The target is a bacterial ribosomal subunit interface protein.

Target sequence: MQVQINTDKNIKGGVPLSNHVQALLETRLHRYRDRLTRIEAHLSDENGHKSGSGGDDKRCVMEARPRGLHPLAVTHVAGNLDQALTGACEKLERLLESTLSQLDDPRGKPLENFD

Starting nanobody, numbered sequentially along its chain: QVQLVESGGGLVQAGGSLRLSCAASGFTSDDVMIHWYRQAPGKEREWVAAINPVIGTTHYADSVKGRFTISRDNAKNTVYLQMNSLKPEDTAVYYCNVPIETGGGGYETYWGQGTQVTVSS

Predicted starting complex, target first:
Amino acid sequence: MQVQINTDKNIKGGVPLSNHVQALLETRLHRYRDRLTRIEAHLSDENGHKSGSGGDDKRCVMEARPRGLHPLAVTHVAGNLDQALTGACEKLERLLESTLSQLDDPRGKPLENFD
Amino acid sequence: QVQLVESGGGLVQAGGSLRLSCAASGFTSDDVMIHWYRQAPGKEREWVAAINPVIGTTHYADSVKGRFTISRDNAKNTVYLQMNSLKPEDTAVYYCNVPIETGGGGYETYWGQGTQVTVSS
């Protein structure tokens, strides 16, 4: 499972952020590591709010590339970067669980991408 | 209420081009990836392309890569599928589709009514 992190101009990227995001995804999505080829995280500051002023102004978009399936995406907005990351990761975990469990259920028929 | 309306289909000769439109309303673009699918007579619906309107990333099925381009106009909340170098096997009803997160963590999928594309040899 490959992880890529992108930031906009209002967010400082770098090795510490990249290591944090990678550790978060490897921990929370470990059970999907063989079902995913890639996850891209995109981090942005949507309102340019002053730091510590309140409001939900940090956004995390996660795009996941499941093997043999179309891409999946989630978005989460929160008051700080860590909450945006954690919230997006939780949404992605639930989306993966719902999507892949339906495909893997031996009592159900495989789902098409329009249900 | 979520609504998707496809347009721009028609009859075209092989090698020709068409641009499809998907006018979308009733949802925010923050939580959605917008897809194009197609269904030829007697076949299962197949995925064609997708765009993430938040970050602008695009994705294509191998069968259309290099010939089709998905794009969006944020001001009009409209997604386009530019189809070039069309082949008879591209003949299908084309649908746009959006999976939207519902309360409780589930996802509900919305489809348009479709637009017919017919490519003659």

All structures and binding effects here were predicted from computer-generated models, not measured.

The first variant, N52R/T57V/Y107D, had much lower predicted affinity than the starting design. It yielded no reliable pose, so only the old contacts offered clues. In the binder's CDR2, N52 and T57 had both hydrogen-bonded to target E63, while Y107 in CDR3 had rested against target L95. Valine lacks threonine's hydroxyl, arginine is far longer than asparagine, and aspartate is a poor partner for leucine, so any of the edits could have contributed. The starting nanobody remained the working design.

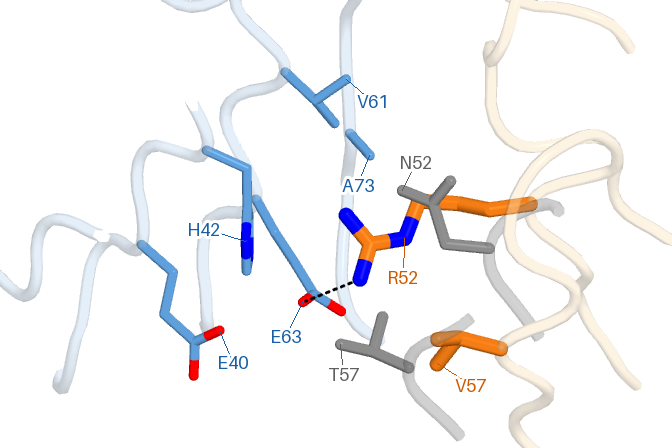
N52R and T57V near target E40, H42, V61, E63 and A73, with old side chains in gray, new ones in orange and target residues in blue. These views use one predicted model apiece and draw its polar contacts as dashes; the description keeps to bonds found in a majority of the models.

With D30E/H35N/T57L, predicted affinity decreased. In CDR1, binder position 30 gave up a faint contact with target R59, and N35 lay against target H70 as the histidine had. The clearest change was at binder position 57, where leucine only grazed target E40, H42 and E63. It has no side-chain donor to offer a carboxylate, and the lost hydrogen bond to E63 was a plausible cause.

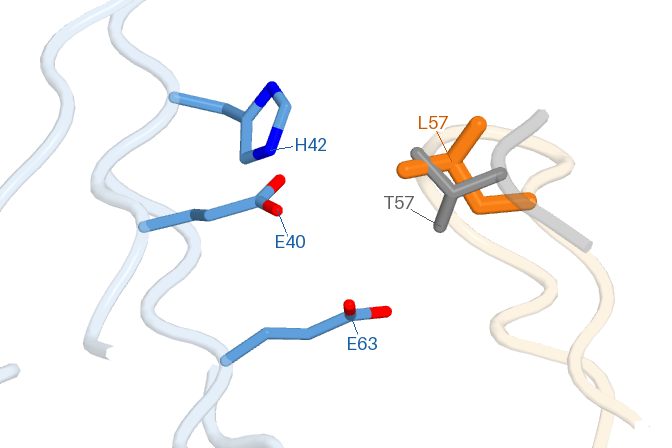
T57L beside target E40, H42 and E63.

Predicted affinity was also lower for N97H/Y107N/T109D, all in CDR3. None of the new side chains held a steady contact with the target, whereas binder Y107 had covered target L95 and binder T109 had brushed target N113. The pose shifted, and the salt bridge from binder E101 to target K91 disappeared. Trading a broad ring for a small polar amide may have loosened the loop's hold on the target helix.

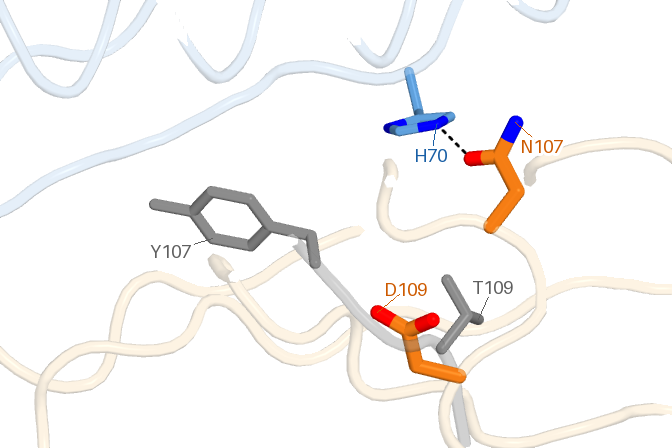
Y107N and T109D with target H70, the old binder laid onto the new pose.

D31H/I55R/Y107M decreased predicted affinity sharply and left no dependable pose. Binder D31 had scarcely reached target T75, but I55 in CDR2 had sat against H42, V61 and E63 on the target's strands. Arginine put a long, charged side chain in place of that compact hydrophobic one, while methionine removed the ring that had met target L95. Their effects could not be separated.

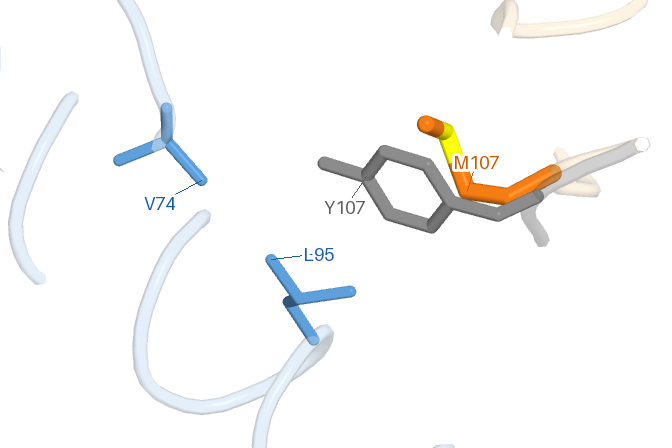
Y107M near target V74 and L95, the variant laid onto the earlier design's pose.

The variant N52Q/Y107I had lower predicted affinity, although both new residues made contacts. Binder Q52 kept the hydrogen bond to target E63 and also met V61, and binder I107 lay against target R94, L95 and S98. However, the pose moved. Binder M33, P53 and P99 gained contacts with target L72, A73 and L95, respectively, but binder M33 and T57 lost their hold on target E63, and the bridge from binder E101 to target K91 broke. The new packing apparently did not repay those losses.

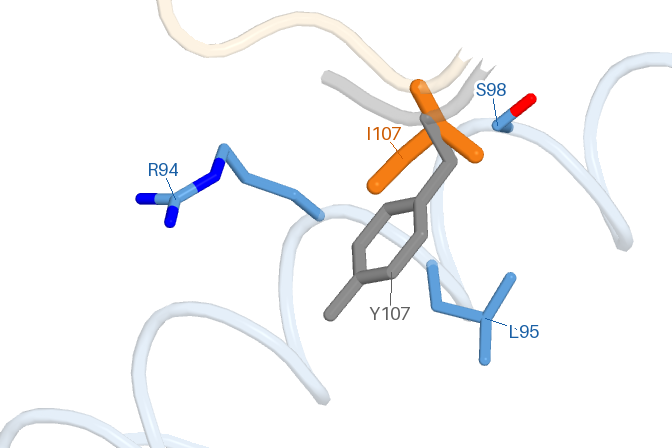
Y107I with target R94, L95 and S98, the old binder laid onto the new pose.

For H35M/I55N, predicted affinity fell steeply, and no trustworthy pose emerged. Binder H35 had rested on H70 in a target loop, and binder I55 had covered target V61 and its neighbours. Asparagine is close to isoleucine in size, but its amide is costly to bury against a valine. That mismatch was one possible explanation, and the loss of the histidine was another.

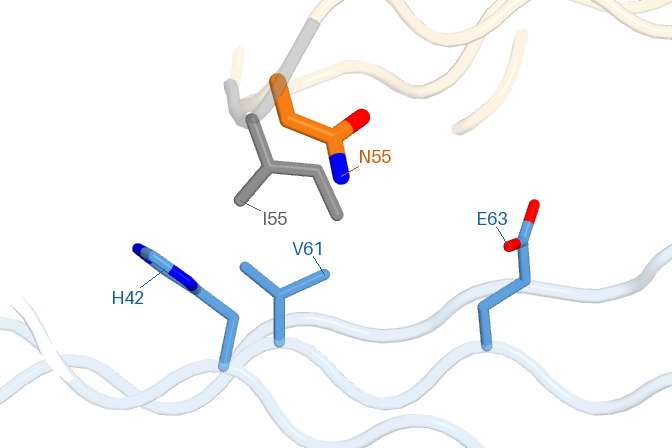
I55N near target H42, V61 and E63.

V54I/T109N left predicted affinity about the same. In CDR2, binder I54 preserved the valine's contacts with target R59 and V61 and extended to T75. Binder position 109 exchanged a glancing contact with target N113 for one with Q102. There seemed to be room for an extra carbon at position 54, but with no clear benefit, the working design stayed as it was.

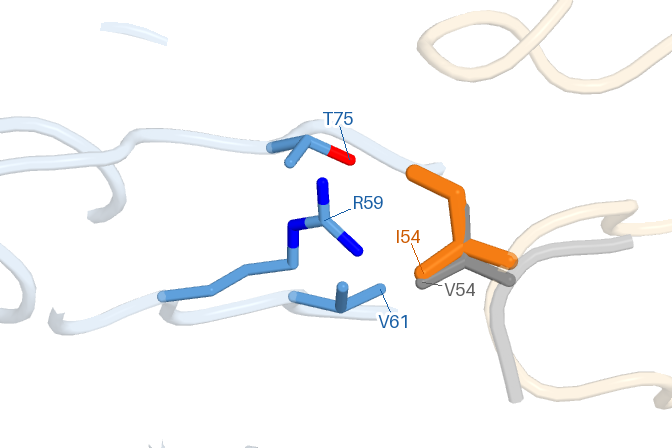
V54I against target R59, V61 and T75.

Predicted affinity was essentially unchanged by D31Y/I55V/Y107F, which was not carried forward either. Binder Y31, despite its size, only skimmed target T75, as the aspartate had. Binder V55 no longer reached target E63 but retained H42 and V61, and binder F107 met target V74 as well as L95. These results suggested that a branched hydrophobic residue at 55 and an aromatic ring at 107 preserved what mattered.

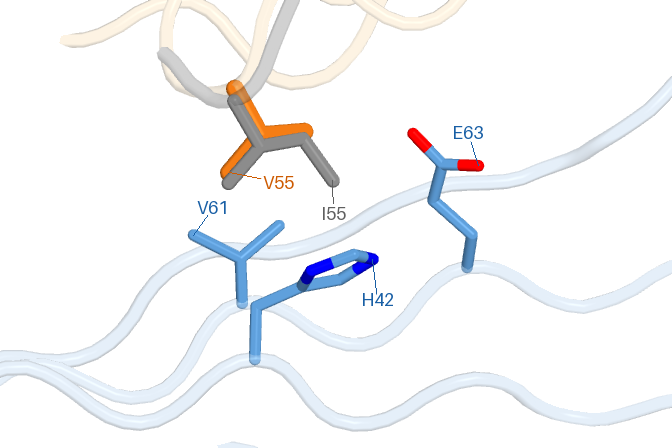
I55V beside target H42, V61 and E63.

D30S/T109N likewise made no appreciable difference to predicted affinity. Binder S30 replaced a slight contact with target R59 with a backbone hydrogen bond to target T75, and binder N109 again brushed target Q102. A new hydrogen bond need not bring a gain, since its partners must give up bonds to water. Neither edit was kept at this point.

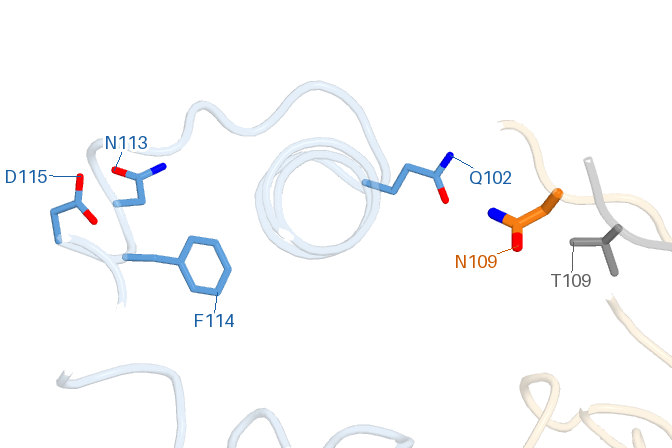
T109N with target Q102, N113, F114 and D115.

Predicted affinity was far lower with M33P/I55L/T57M, for which no pose could be assigned with confidence. In CDR1, binder M33 had spanned target E63, P71 and A73; proline has much less reach and constrains the backbone. Methionine at binder position 57 removed the hydroxyl that had bonded to target E63, and leucine altered the shape presented at 55. Several neighbouring contacts were probably disturbed together.

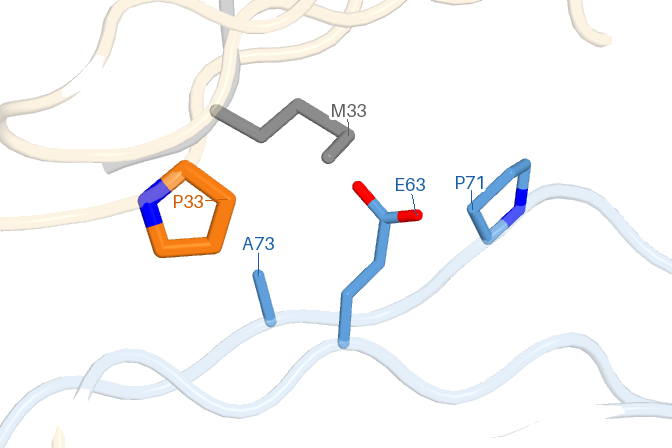
M33P near target E63, P71 and A73.

D30S/P99I increased predicted affinity and became the working design. Binder S30 had no steady target contact this time. In CDR3, binder I99 lightly touched target H70 and L95, where the proline had made no lasting contact, and binder Y107 gained a hydrogen bond to the backbone of target K91. Because D30S had appeared in a neutral variant, P99I was the likelier contributor, perhaps by letting the loop settle against the helix, though it was never tested alone.

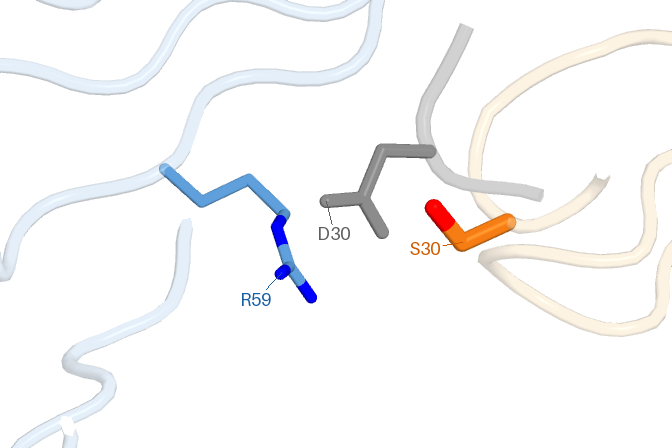
D30S near target R59.

Against this new working design, D31N/N52D had much lower predicted affinity and gave no credible pose. Binder D31 had been only marginally in touch with target T75, whereas binder N52 had hydrogen-bonded to target E63. Aspartate keeps asparagine's shape but replaces a donor with a negative charge. Repulsion from E63 was therefore the most natural explanation.

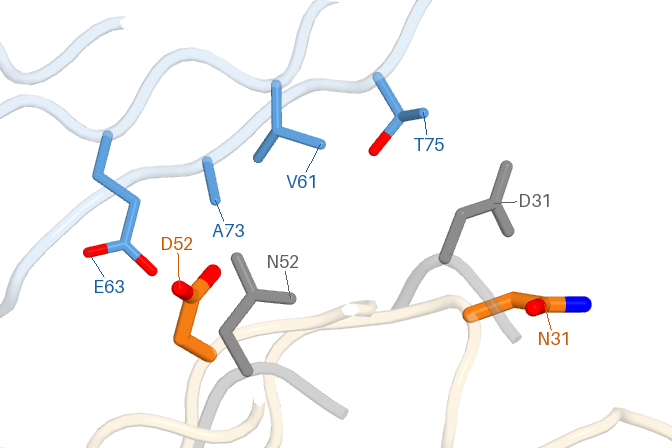
N52D and D31N near target V61, E63, A73 and T75, the variant laid onto the earlier design's pose.

A large decrease in predicted affinity followed I55V/Y107S. Binder V55 still lay on target H42 and V61. Binder S107, however, merely grazed target S98 and Q102, where tyrosine had covered R94 and L95 and bonded to the K91 backbone. The pose shifted: binder E101 lost target K91 and binder V54 lost target V61, although binder S30 gained a backbone hydrogen bond to target T75. Since V55 had been tolerated earlier alongside F107, suspicion fell mainly on the missing ring.

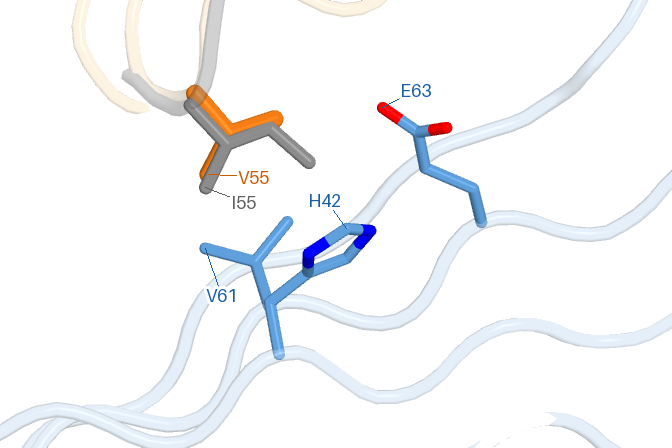
I55V with target H42, V61 and E63.

I55L/E101D/G105Q lowered predicted affinity. Binder L55 met the same target residues as the isoleucine, H42, V61 and E63, so the visible changes lay in CDR3. The shorter D101 formed a salt bridge with target R94 instead of resting on and pairing with K91. Binder Q105 lost the glycine's slight contact with R94, and binder Y107 lost its bond to the K91 backbone. Keeping the charge at 101 may not have been enough without glutamate's reach.

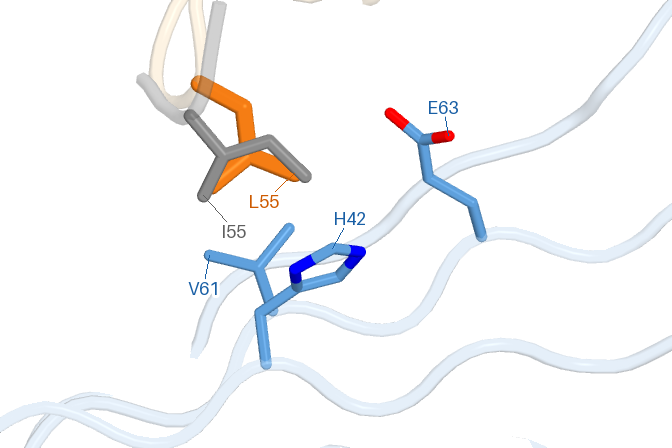
I55L against target H42, V61 and E63.

With V54L/T57I/G105L, predicted affinity decreased greatly and the pose was uncertain. Binder V54 had lain on target R59 and V61, and binder G105 had sat close to target R94, so leucine might have crowded either site. Isoleucine at binder position 57 could not replace the hydrogen bond to target E63. Every variant with a hydrophobic residue there had lower predicted affinity, although each also carried other edits.

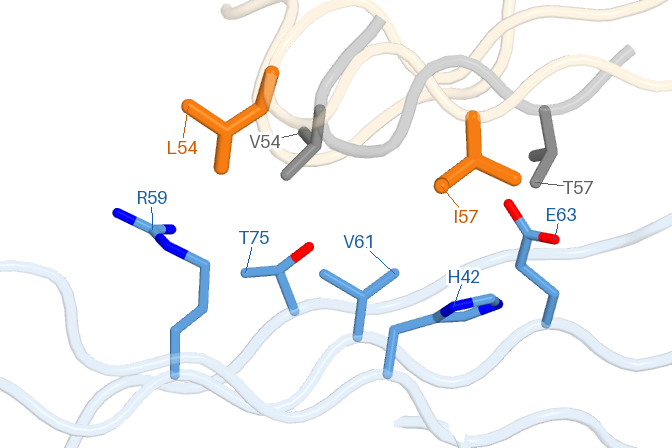
V54L and T57I near target H42, R59, V61, E63 and T75.

Predicted affinity was higher for P53G/T57S/Y107F, which took over as the working design. Binder S57 retained the hydroxyl and its bond to target E63. Binder F107 gave up the bond to the target K91 backbone but stayed on R94 and L95. Neither proline nor glycine at binder position 53 steadily touched the target, and binder I55 lost contact with E63. These changes did not readily explain the gain. A more flexible CDR2 may have fitted better, but no single edit could be credited.

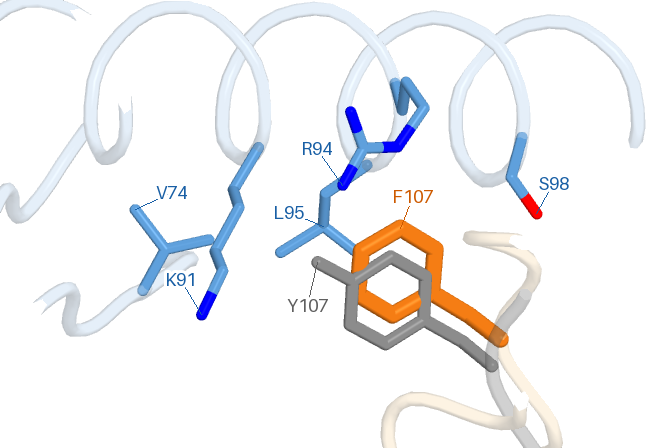
Y107F among target V74, K91, R94, L95 and S98.

G105S/F107H decreased predicted affinity relative to that design. Binder G105 had made a backbone hydrogen bond to target R94, whereas serine simply lay against it. Binder H107 kept target L95 but no longer covered R94, and binder E101 lost a salt bridge to the same arginine. The smaller, more polar ring and the added serine side chain together seemed to weaken the grip around R94.

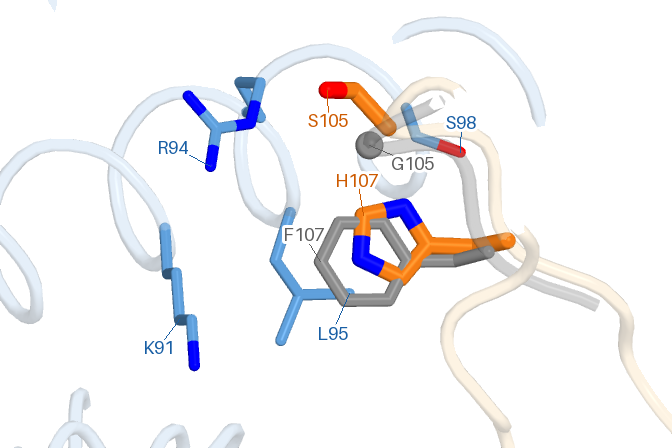
F107H and G105S with target K91, R94, L95 and S98.

For M33E/I34M/T58I, predicted affinity was much lower. Binder positions 34 and 58 had no steady target contact before or after. Binder E33 still met target A73, but it lost the methionine's packing on P71 and E63 and placed a negative charge close to E63. Binder N52 also lost its hydrogen bond to that glutamate. As with N52D, repulsion was the likely cause, and a new contact between binder F107 and target V74 did not compensate.

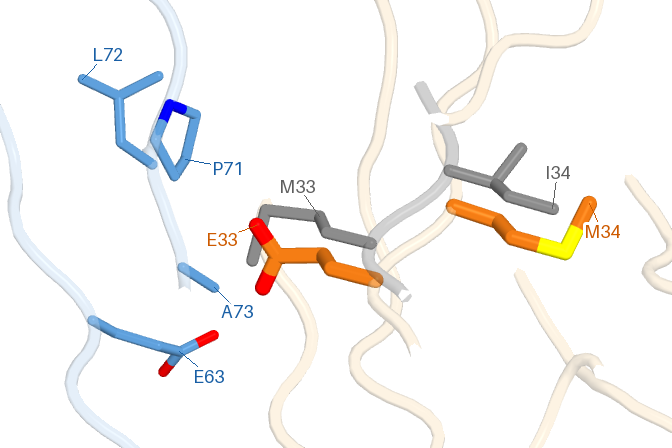
M33E and I34M near target E63, P71, L72 and A73.

I55R/G105S brought a steep decrease in predicted affinity. Binder R55 kept the contacts with target H42 and V61 and even hydrogen-bonded to H42, while binder S105 preserved the backbone bond to target R94. Only the contact between binder H35 and target P71 was lost, which hardly accounted for so large a change. Partly burying arginine's charge may have been costly, consistent with the earlier I55R variant, but G105S had also appeared before in a variant with lower predicted affinity.

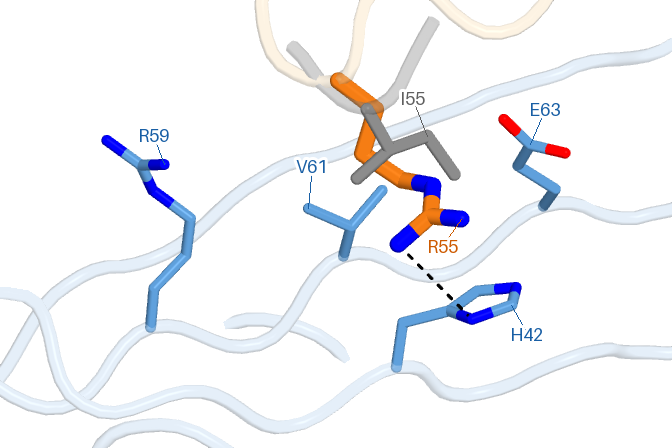
I55R with target H42, R59, V61 and E63.

The best design overall therefore carried D30S/P53G/T57S/P99I/Y107F. Its predicted affinity was much higher than that of the starting nanobody, and its interface was modelled with confidence.

Final sequence: QVQLVESGGGLVQAGGSLRLSCAASGFTSSDVMIHWYRQAPGKEREWVAAINGVIGSTHYADSVKGRFTISRDNAKNTVYLQMNSLKPEDTAVYYCNVIIETGGGGFETYWGQGTQVTVSS

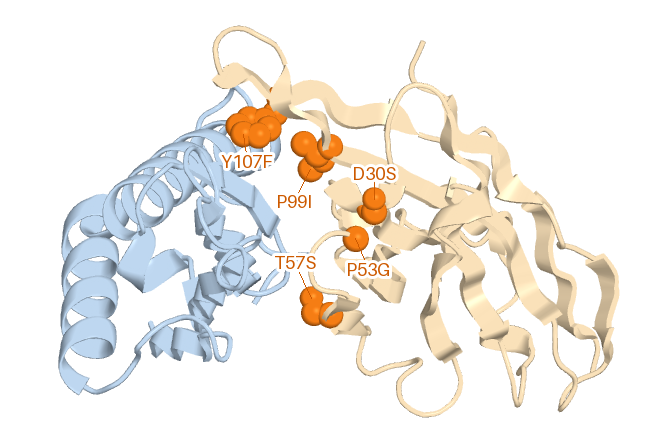
The whole final complex, with the target in pale blue, the binder in pale orange and side chains that differ from the start as orange spheres.

On the target's strands, the predictions favor surrounding E63 with neutral hydrogen-bond donors: binder N52, H59 and a small hydroxyl residue at 57. Beside these, they favor binder M33 across target E63, P71 and A73, and valine or isoleucine at binder positions 54 and 55 over target V61 and its neighbours R59 and H42. In the final model, binder H35 and framework W47 covered the target's H70 and P71 loop, and framework Y37 hydrogen-bonded to H70, though neither framework position was varied.

On the target helix, the predictions favor phenylalanine or tyrosine at binder position 107 against R94 and L95, glutamate at 101 to pair with K91 and R94, and glycine at 105. Binder I99 and G53 are worth retaining because they accompanied the predicted gains, although their roles were not isolated. The choices to avoid are negative charge at binder positions 33 and 52, hydrophobic residues at 57, polar or charged residues at 55, and small or polar replacements for the ring at 107.